User: A phenylalanine sits amid the site I'm looking at, on a Pseudoxanthomonas transcriptional regulator with an XRE-family HTH domain.

Target: MKLTSRIRIARQNAGLSQQELSERIGVTRGAVANWESDSEVTPTVEHMIRLAILTGVSFEWLATGRGAGNDDQESPHLVAAPEEFARDSDERSLLQLFREAPKQQRPLILDVVEVHARKRRA

Starting minibinder: MSEERRYLERESDRFTRRIRRGAKSEEDRERAPRILRALRSGAVDGDDEQMARAEAAVDREAAASEDAEFREVTRAFMAILKYVHKRR

Folding the sequences together gives this model.
Amino acid sequence: MKLTSRIRIARQNAGLSQQELSERIGVTRGAVANWESDSEVTPTVEHMIRLAILTGVSFEWLATGRGAGNDDQESPHLVAAPEEFARDSDERSLLQLFREAPKQQRPLILDVVEVHARKRRA
Amino acid sequence: MSEERRYLERESDRFTRRIRRGAKSEEDRERAPRILRALRSGAVDGDDEQMARAEAAVDREAAASEDAEFREVTRAFMAILKYVHKRR
């Protein structure tokens, strides 16, 4: 996977437009567009670190394409937010089961989790 | 910003573990603590000259490794610490 693709993935997963990302980094929208294209323009290391901070992705993954941890999976979800990884055994089980679920079922699983997380009056 | 600082601390911890666990050869397992010591001395307590010396030492150790992944991880960590140093 190319650096340009990793930049686009990081931006999109953070829910940022090219304009919004450019404003937060302090560059033009055109510069962000060039970073995401097959141009010869690449961000400076400082800009890449700021991009990683703003989007929450691992800097190792952004810079090298590696860092998907064990299992050598390079899913944007797995590297985008290390703090989203489990903090205890229950969370580890939940994440593992969610990843094993068919993609069609994942929205239903999230609906159930959301219902219980929203504390309902008994 | 405290969110930026938390990110950089988390990434530094991640890179430290990556260098230790990424050392596959006996030579790289011996290099890892030397690399980490140089990075810490330059990043935590060093002025600009000490950071430059730390970077040179890290570059020499990384260049000696035959493991491209180990070299790339090491250089990425150096970049993070230089970023942190510049903003002190």

How do they meet?

Model: Binder helices 1 and 4 cover the target's Phe59, Ile49 and Ile53, a hydrophobic patch bordered by Glu46, Arg50, Glu60 and Arg66. All structures and outcomes here are predicted, not measured.

User: Substitutions are in the binder, contact partners are the target's, and each trial is compared with the best design so far, the reference. What about glutamate 69 and tyrosine 83 both to tryptophan?

Model: On helix 4, Glu69 touches Arg66, while Tyr83 lies across Glu46, Ile49, Arg50 and Ile53. The pair is computed to be strongly unfavorable. No reliable pose emerges; either indole may be too bulky.

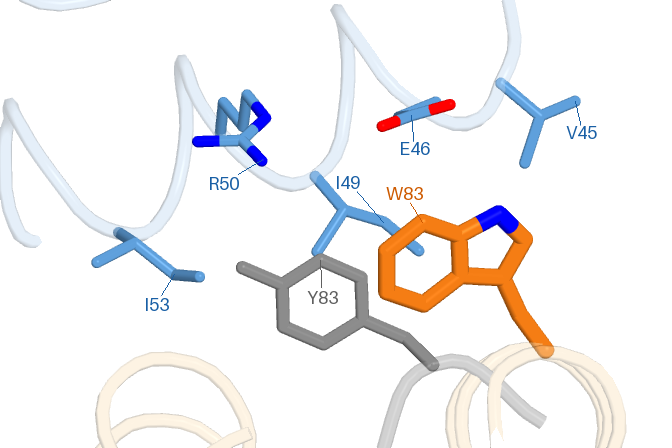
Tyrosine 83 (gray) to tryptophan (orange), with target Glu46, Ile49, Arg50 and Ile53 in blue. Dashes in these pictures mark polar contacts in a single prediction; the text goes by what most predictions agree on, which may be fewer bonds.

User: Glutamate 11 to leucine, with tyrosine 83 to tryptophan?

Model: Glu11, on helix 1, hydrogen-bonds to the Phe59 backbone, and Tyr83 covers both isoleucines. The modelled interaction gets much weaker. Placement becomes uncertain, and leucine's side chain cannot make that bond.

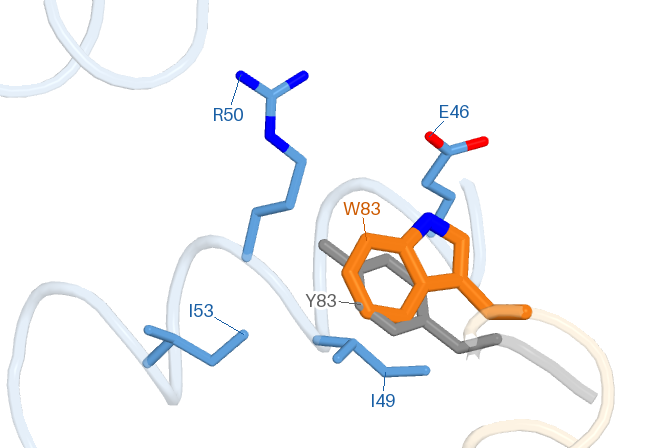
Tyrosine 83 to tryptophan, overlaid on the reference pose near target Ile49 and Ile53.

User: Glutamate 72 to arginine, with tyrosine 83 to aspartate?

Model: Glu72, on helix 4, forms a salt bridge with Arg66; Tyr83 touches Glu46 and its neighbors. This is computed to be very unfavorable. The pose is unresolved, but both substitutions could bring like charges together.

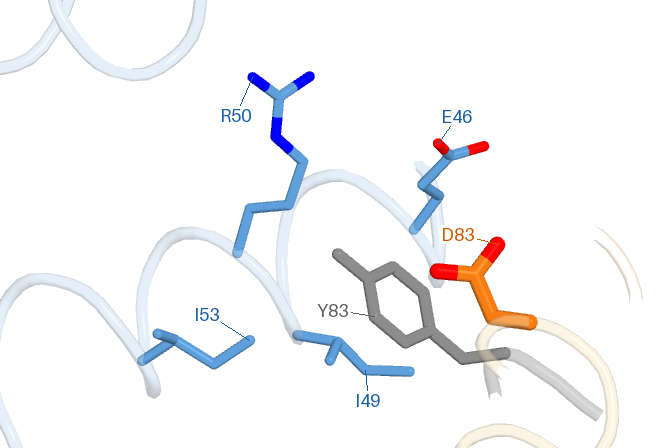
Tyrosine 83 to aspartate, overlaid near target Glu46 and Arg50.

User: Valine 73 to threonine, with isoleucine 80 to leucine?

Model: On helix 4, Val73 grazes Glu60, and Ile80 rests against Ile49 and Phe59. The modelled interaction gets stronger, making this the reference. Leu80 keeps both partners, Thr73 brushes Glu60 and Arg66, and a shift lets Glu11 hydrogen-bond to Ser58. Leucine's shape may fit better, though either substitution could contribute.

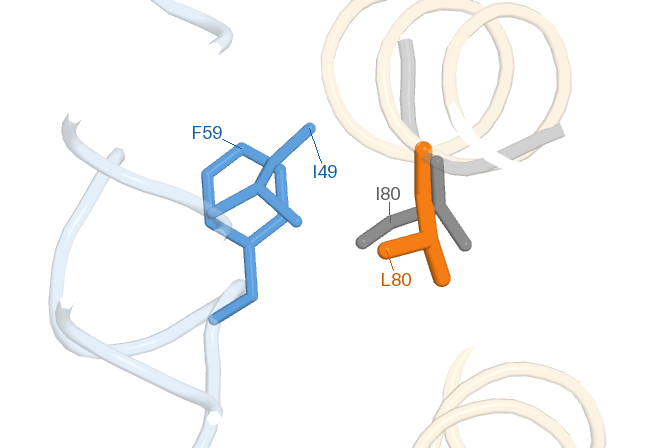
Isoleucine 80 to leucine, beside target Ile49 and Phe59.

User: Arginine 17 to asparagine, with leucine 80 to isoleucine?

Model: Arg17, on helix 1, has no lasting partner; Leu80 meets Ile49 and Phe59. The result is computed to be strongly unfavorable. Ile80 keeps those contacts, but Glu11 loses its bonds to Ser58 and the Glu60 backbone. Isoleucine may alter the seating, or asparagine may destabilize the helix.

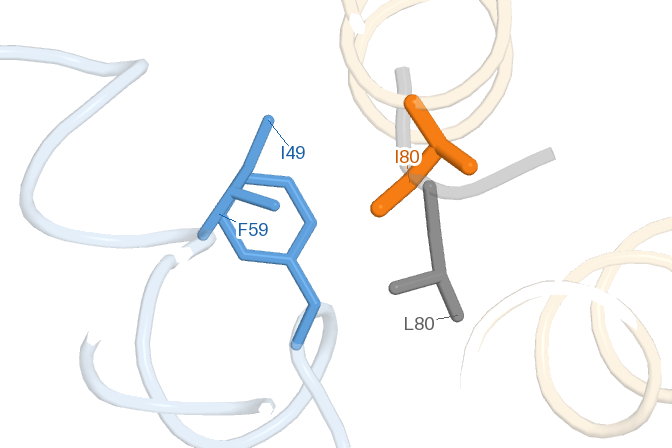
Leucine 80 to isoleucine, beside target Ile49 and Phe59.

User: Glutamate 11 to glycine, with tyrosine 83 to aspartate?

Model: Glu11 bonds to Ser58 and the backbone of Phe59 and Glu60; Tyr83 covers the isoleucines. The modelled interaction gets far weaker. No dependable pose remains, plausibly because polar anchoring and aromatic packing vanish together.

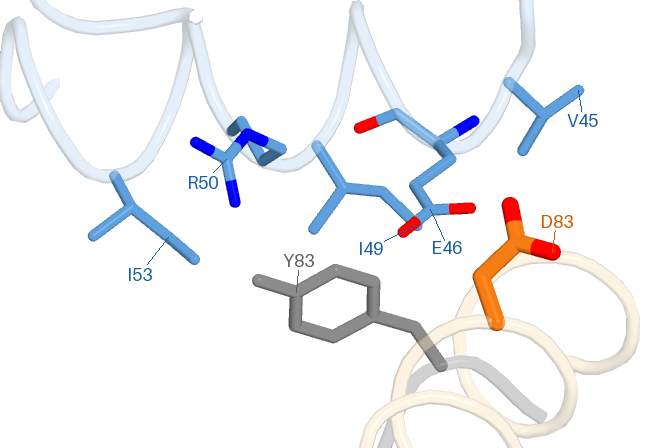
Tyrosine 83 to aspartate, overlaid near target Glu46, Ile49 and Ile53.

User: Tyrosine 7 to phenylalanine, with arginine 14 to glutamate?

Model: On helix 1, Tyr7 nestles against Ala52, Ile53 and Gly56 and bonds to the backbone of Val57 and Phe59; Arg14 touches Ser58. Together they are computed to be very unfavorable. Docking is uncertain, but phenylalanine lacks the bonding hydroxyl, and glutamate may repel Glu60.

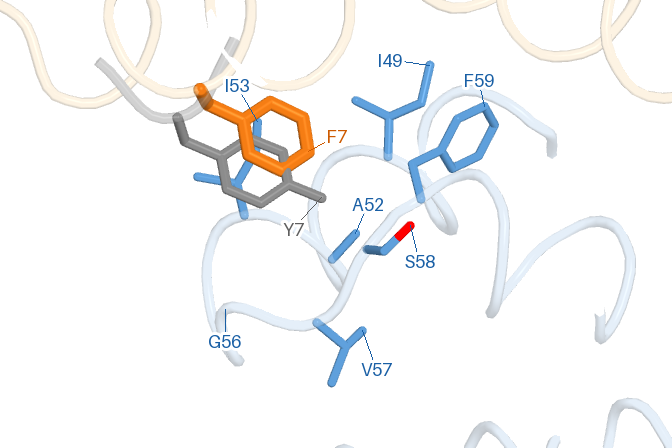
Tyrosine 7 to phenylalanine, overlaid near target Ile53, Val57 and Phe59.

User: Glutamate 72 to tryptophan, with threonine 73 to asparagine?

Model: Glu72 pairs with Arg66, while Thr73 skims Glu60 and Arg66. Here the modelled interaction gets much weaker. The binder finds no clear position, perhaps partly for want of the salt bridge.

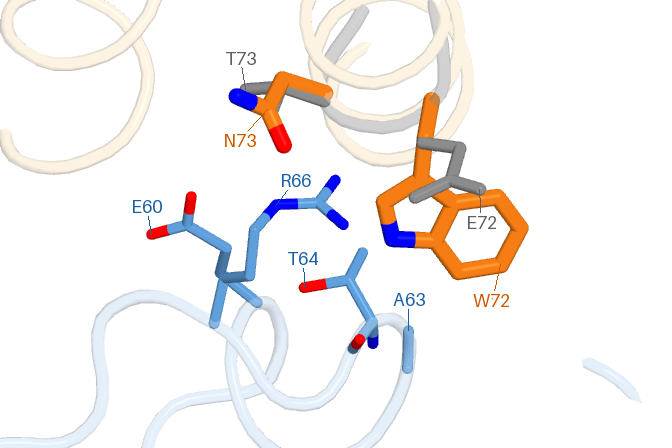
Glutamate 72 to tryptophan and threonine 73 to asparagine, overlaid near target Glu60 and Arg66.

User: Arginine 29 to proline, with tyrosine 83 to lysine?

Model: Arg29, on helix 2, makes no consistent contact; Tyr83 spans the isoleucines and Arg50. This is computed to be highly unfavorable. With no trustworthy pose, both a disrupted helix and lost ring packing are plausible.

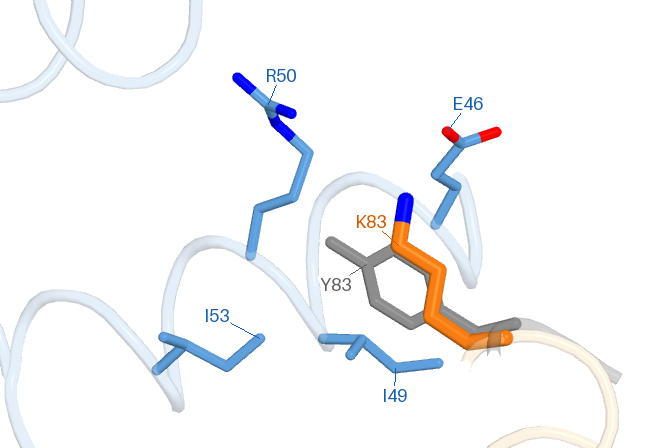
Tyrosine 83 to lysine, overlaid near target Ile49, Arg50 and Ile53.

User: Glutamate 11 to glutamine, with glutamate 69 to arginine?

Model: Glu11 bonds along Ser58 to Glu60, and Glu69 contacts Arg66. The modelled interaction gets weaker. Of those bonds, Gln11 keeps only the one to Phe59, and Arg69 puts positive charge beside Arg66. These costs seem to outweigh a new salt bridge from binder Arg10 to Asp71.

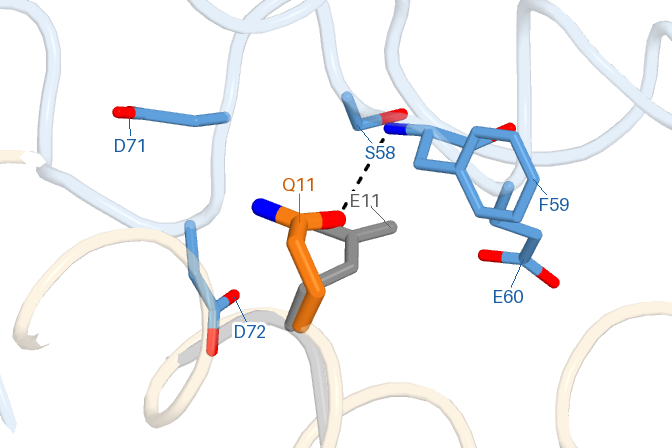
Glutamate 11 to glutamine, beside target Ser58, Phe59 and Glu60.

User: Arginine 14 to alanine, with glutamate 69 to methionine?

Model: Arg14 leans on Ser58, and Glu69 on Arg66. The combination is computed to be strongly unfavorable. No reliable contacts are available to explain why.

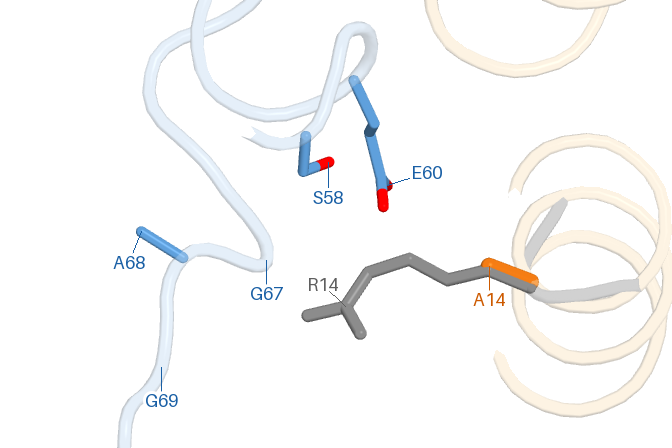
Arginine 14 to alanine, overlaid near target Ser58 and Glu60.

User: Arginine 21 to glutamine, with glutamate 72 to lysine?

Model: Arg21, on helix 1, lacks a regular partner; Glu72 pairs with Arg66. The modelled interaction gets far weaker. Lys72 touches Thr64 instead, and the lost salt bridge is a likely cost, consistent with the arginine and tryptophan trials there.

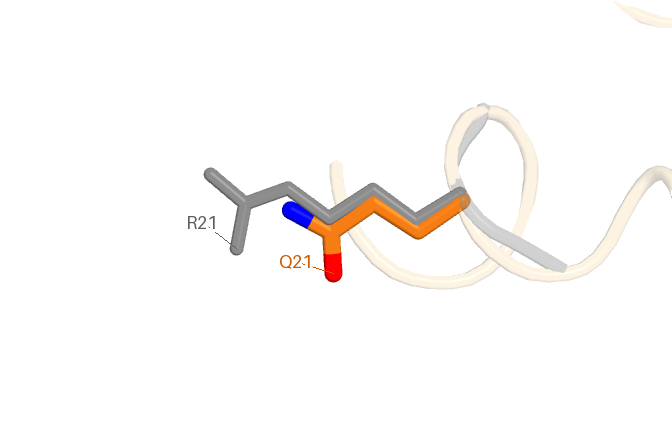
Arginine 21 to glutamine, with no target residue near enough to draw.

User: Arginine 14 to glutamine, with leucine 80 to phenylalanine?

Model: Arg14 meets Ser58; Leu80 sits against Ile49 and Phe59. This pair is computed to be very unfavorable. The pose is unsettled, possibly because the ring crowds the patch.

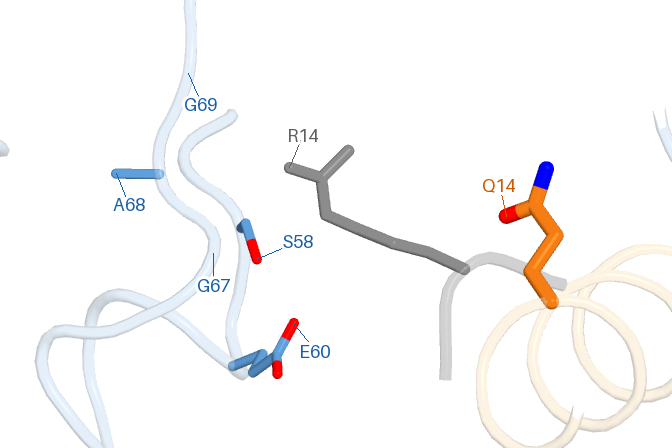
Arginine 14 to glutamine, overlaid near target Ser58 and Glu60.

User: Glutamate 11 to leucine, with arginine 18 to isoleucine?

Model: Glu11 bonds to the target backbone, and Arg18, on helix 1, forms a salt bridge with Glu60. A much weaker modelled interaction results. Placement is unreliable, and neither hydrophobic side chain can supply those polar links.

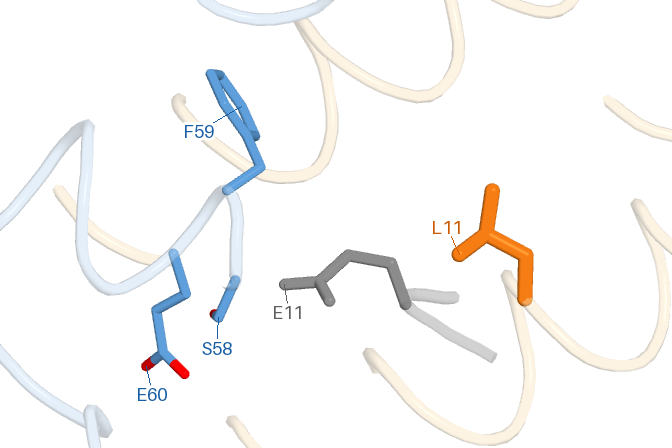
Glutamate 11 to leucine, overlaid near target Ser58, Phe59 and Glu60.

User: Arginine 14 to tyrosine, with arginine 87 to histidine?

Model: Arg14 touches Ser58; Arg87, on helix 4, lies near the likewise positive Arg50. This is computed to be favorable and becomes the reference. Tyr14 packs against Glu60 and Ala68, bonding to Glu60 and the Ala68 backbone, while His87 has no stable partner. The added contacts, reduced repulsion or both may help.

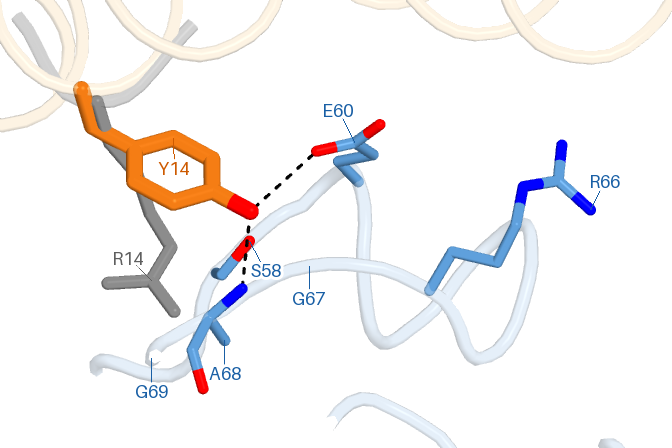
Arginine 14 to tyrosine, beside target Ser58, Glu60 and Ala68.

User: Glutamate 11 to glutamine, with glutamate 69 to tyrosine?

Model: Glu11 now bonds only to the Phe59 backbone; Glu69 touches Arg66. The modelled interaction gets much weaker. Both replacements keep those contacts, so the contacts don't explain the drop.

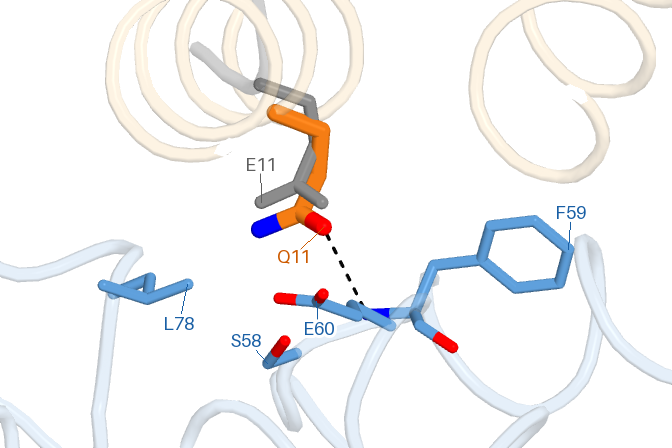
Glutamate 11 to glutamine, near target Ser58, Phe59 and Glu60.

User: Threonine 73 and alanine 76 both to leucine?

Model: Thr73 now hydrogen-bonds to Glu60, and Ala76, a turn along, touches Phe59. The modelled interaction gets stronger, and both join the reference. Leu73 rests on Glu60 without that bond, while Leu76 reaches Phe59, Glu60 and Ala63. The larger side chains probably fill spare room.

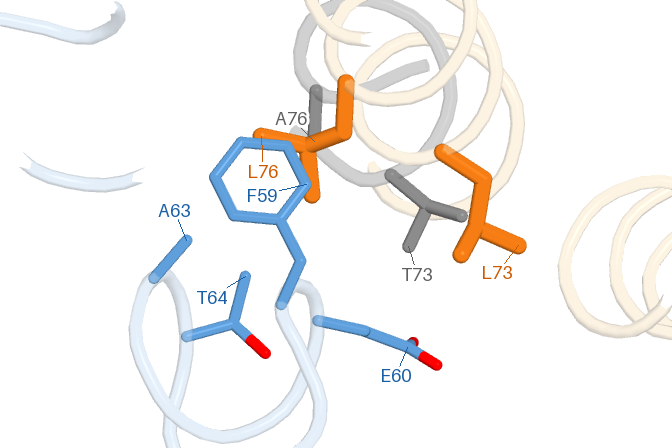
Threonine 73 and alanine 76 to leucine, beside target Phe59, Glu60 and Ala63.

User: Glutamate 69 to tyrosine, with tyrosine 83 to phenylalanine?

Model: Glu69 now sits near the negative Glu60; Tyr83 adds a bond with Arg50 to its usual packing. The pair is computed to be about neutral, so the reference stays. Tyr69 bonds to Glu60, Phe83 keeps the packing without the bond, and binder Tyr14 loses Ala68. The ring at 83 may matter more than its hydroxyl, though gains and losses could cancel.

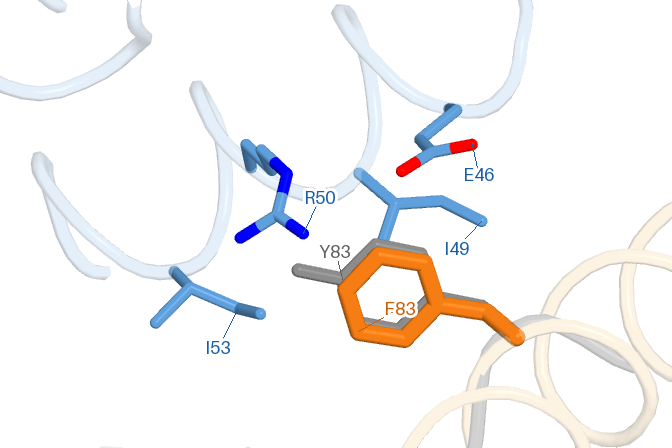
Tyrosine 83 to phenylalanine, beside target Glu46, Ile49, Arg50 and Ile53.

User: Which design comes out best?

Model: The one carrying Tyr14, Leu73, Leu76, Leu80 and His87 is computed to be far more favorable than the start, with a confidently predicted interface.

Final design: MSEERRYLERESDYFTRRIRRGAKSEEDRERAPRILRALRSGAVDGDDEQMARAEAAVDREAAASEDAEFRELTRLFMALLKYVHKHR

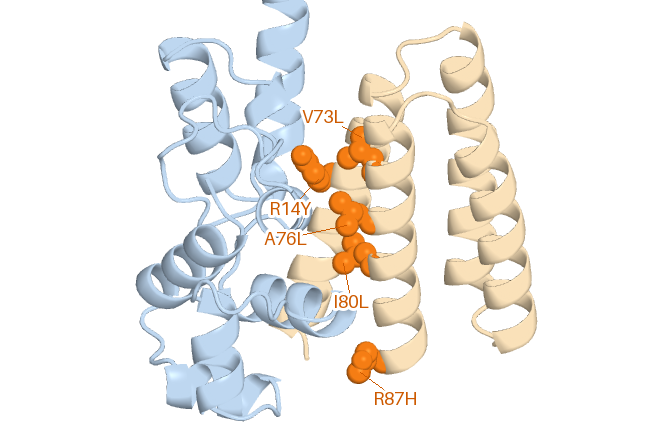
The final complex, with the target pale blue, the binder pale orange and substituted side chains as orange spheres.

User: What does this target want from a binder?

Model: The predictions favor hydrophobic cover for its central patch: leucines at binder positions 76 and 80, another alongside at 73, and tyrosine or perhaps phenylalanine at 83. On helix 1, they favor Tyr7, Glu11 and Tyr14, which hydrogen-bond to the target's backbone. Around the edge, binder Arg18 and Glu72 pair with target Glu60 and Arg66; binder Lys86 pairs with target Glu46 but is untested.

They disfavor designs that replace the binder's Glu11 or Glu72, drop the hydroxyl at 7, put phenylalanine at 80, or put tryptophan or a charge at 83. Because every trial pairs two substitutions, each single-position preference remains an inference.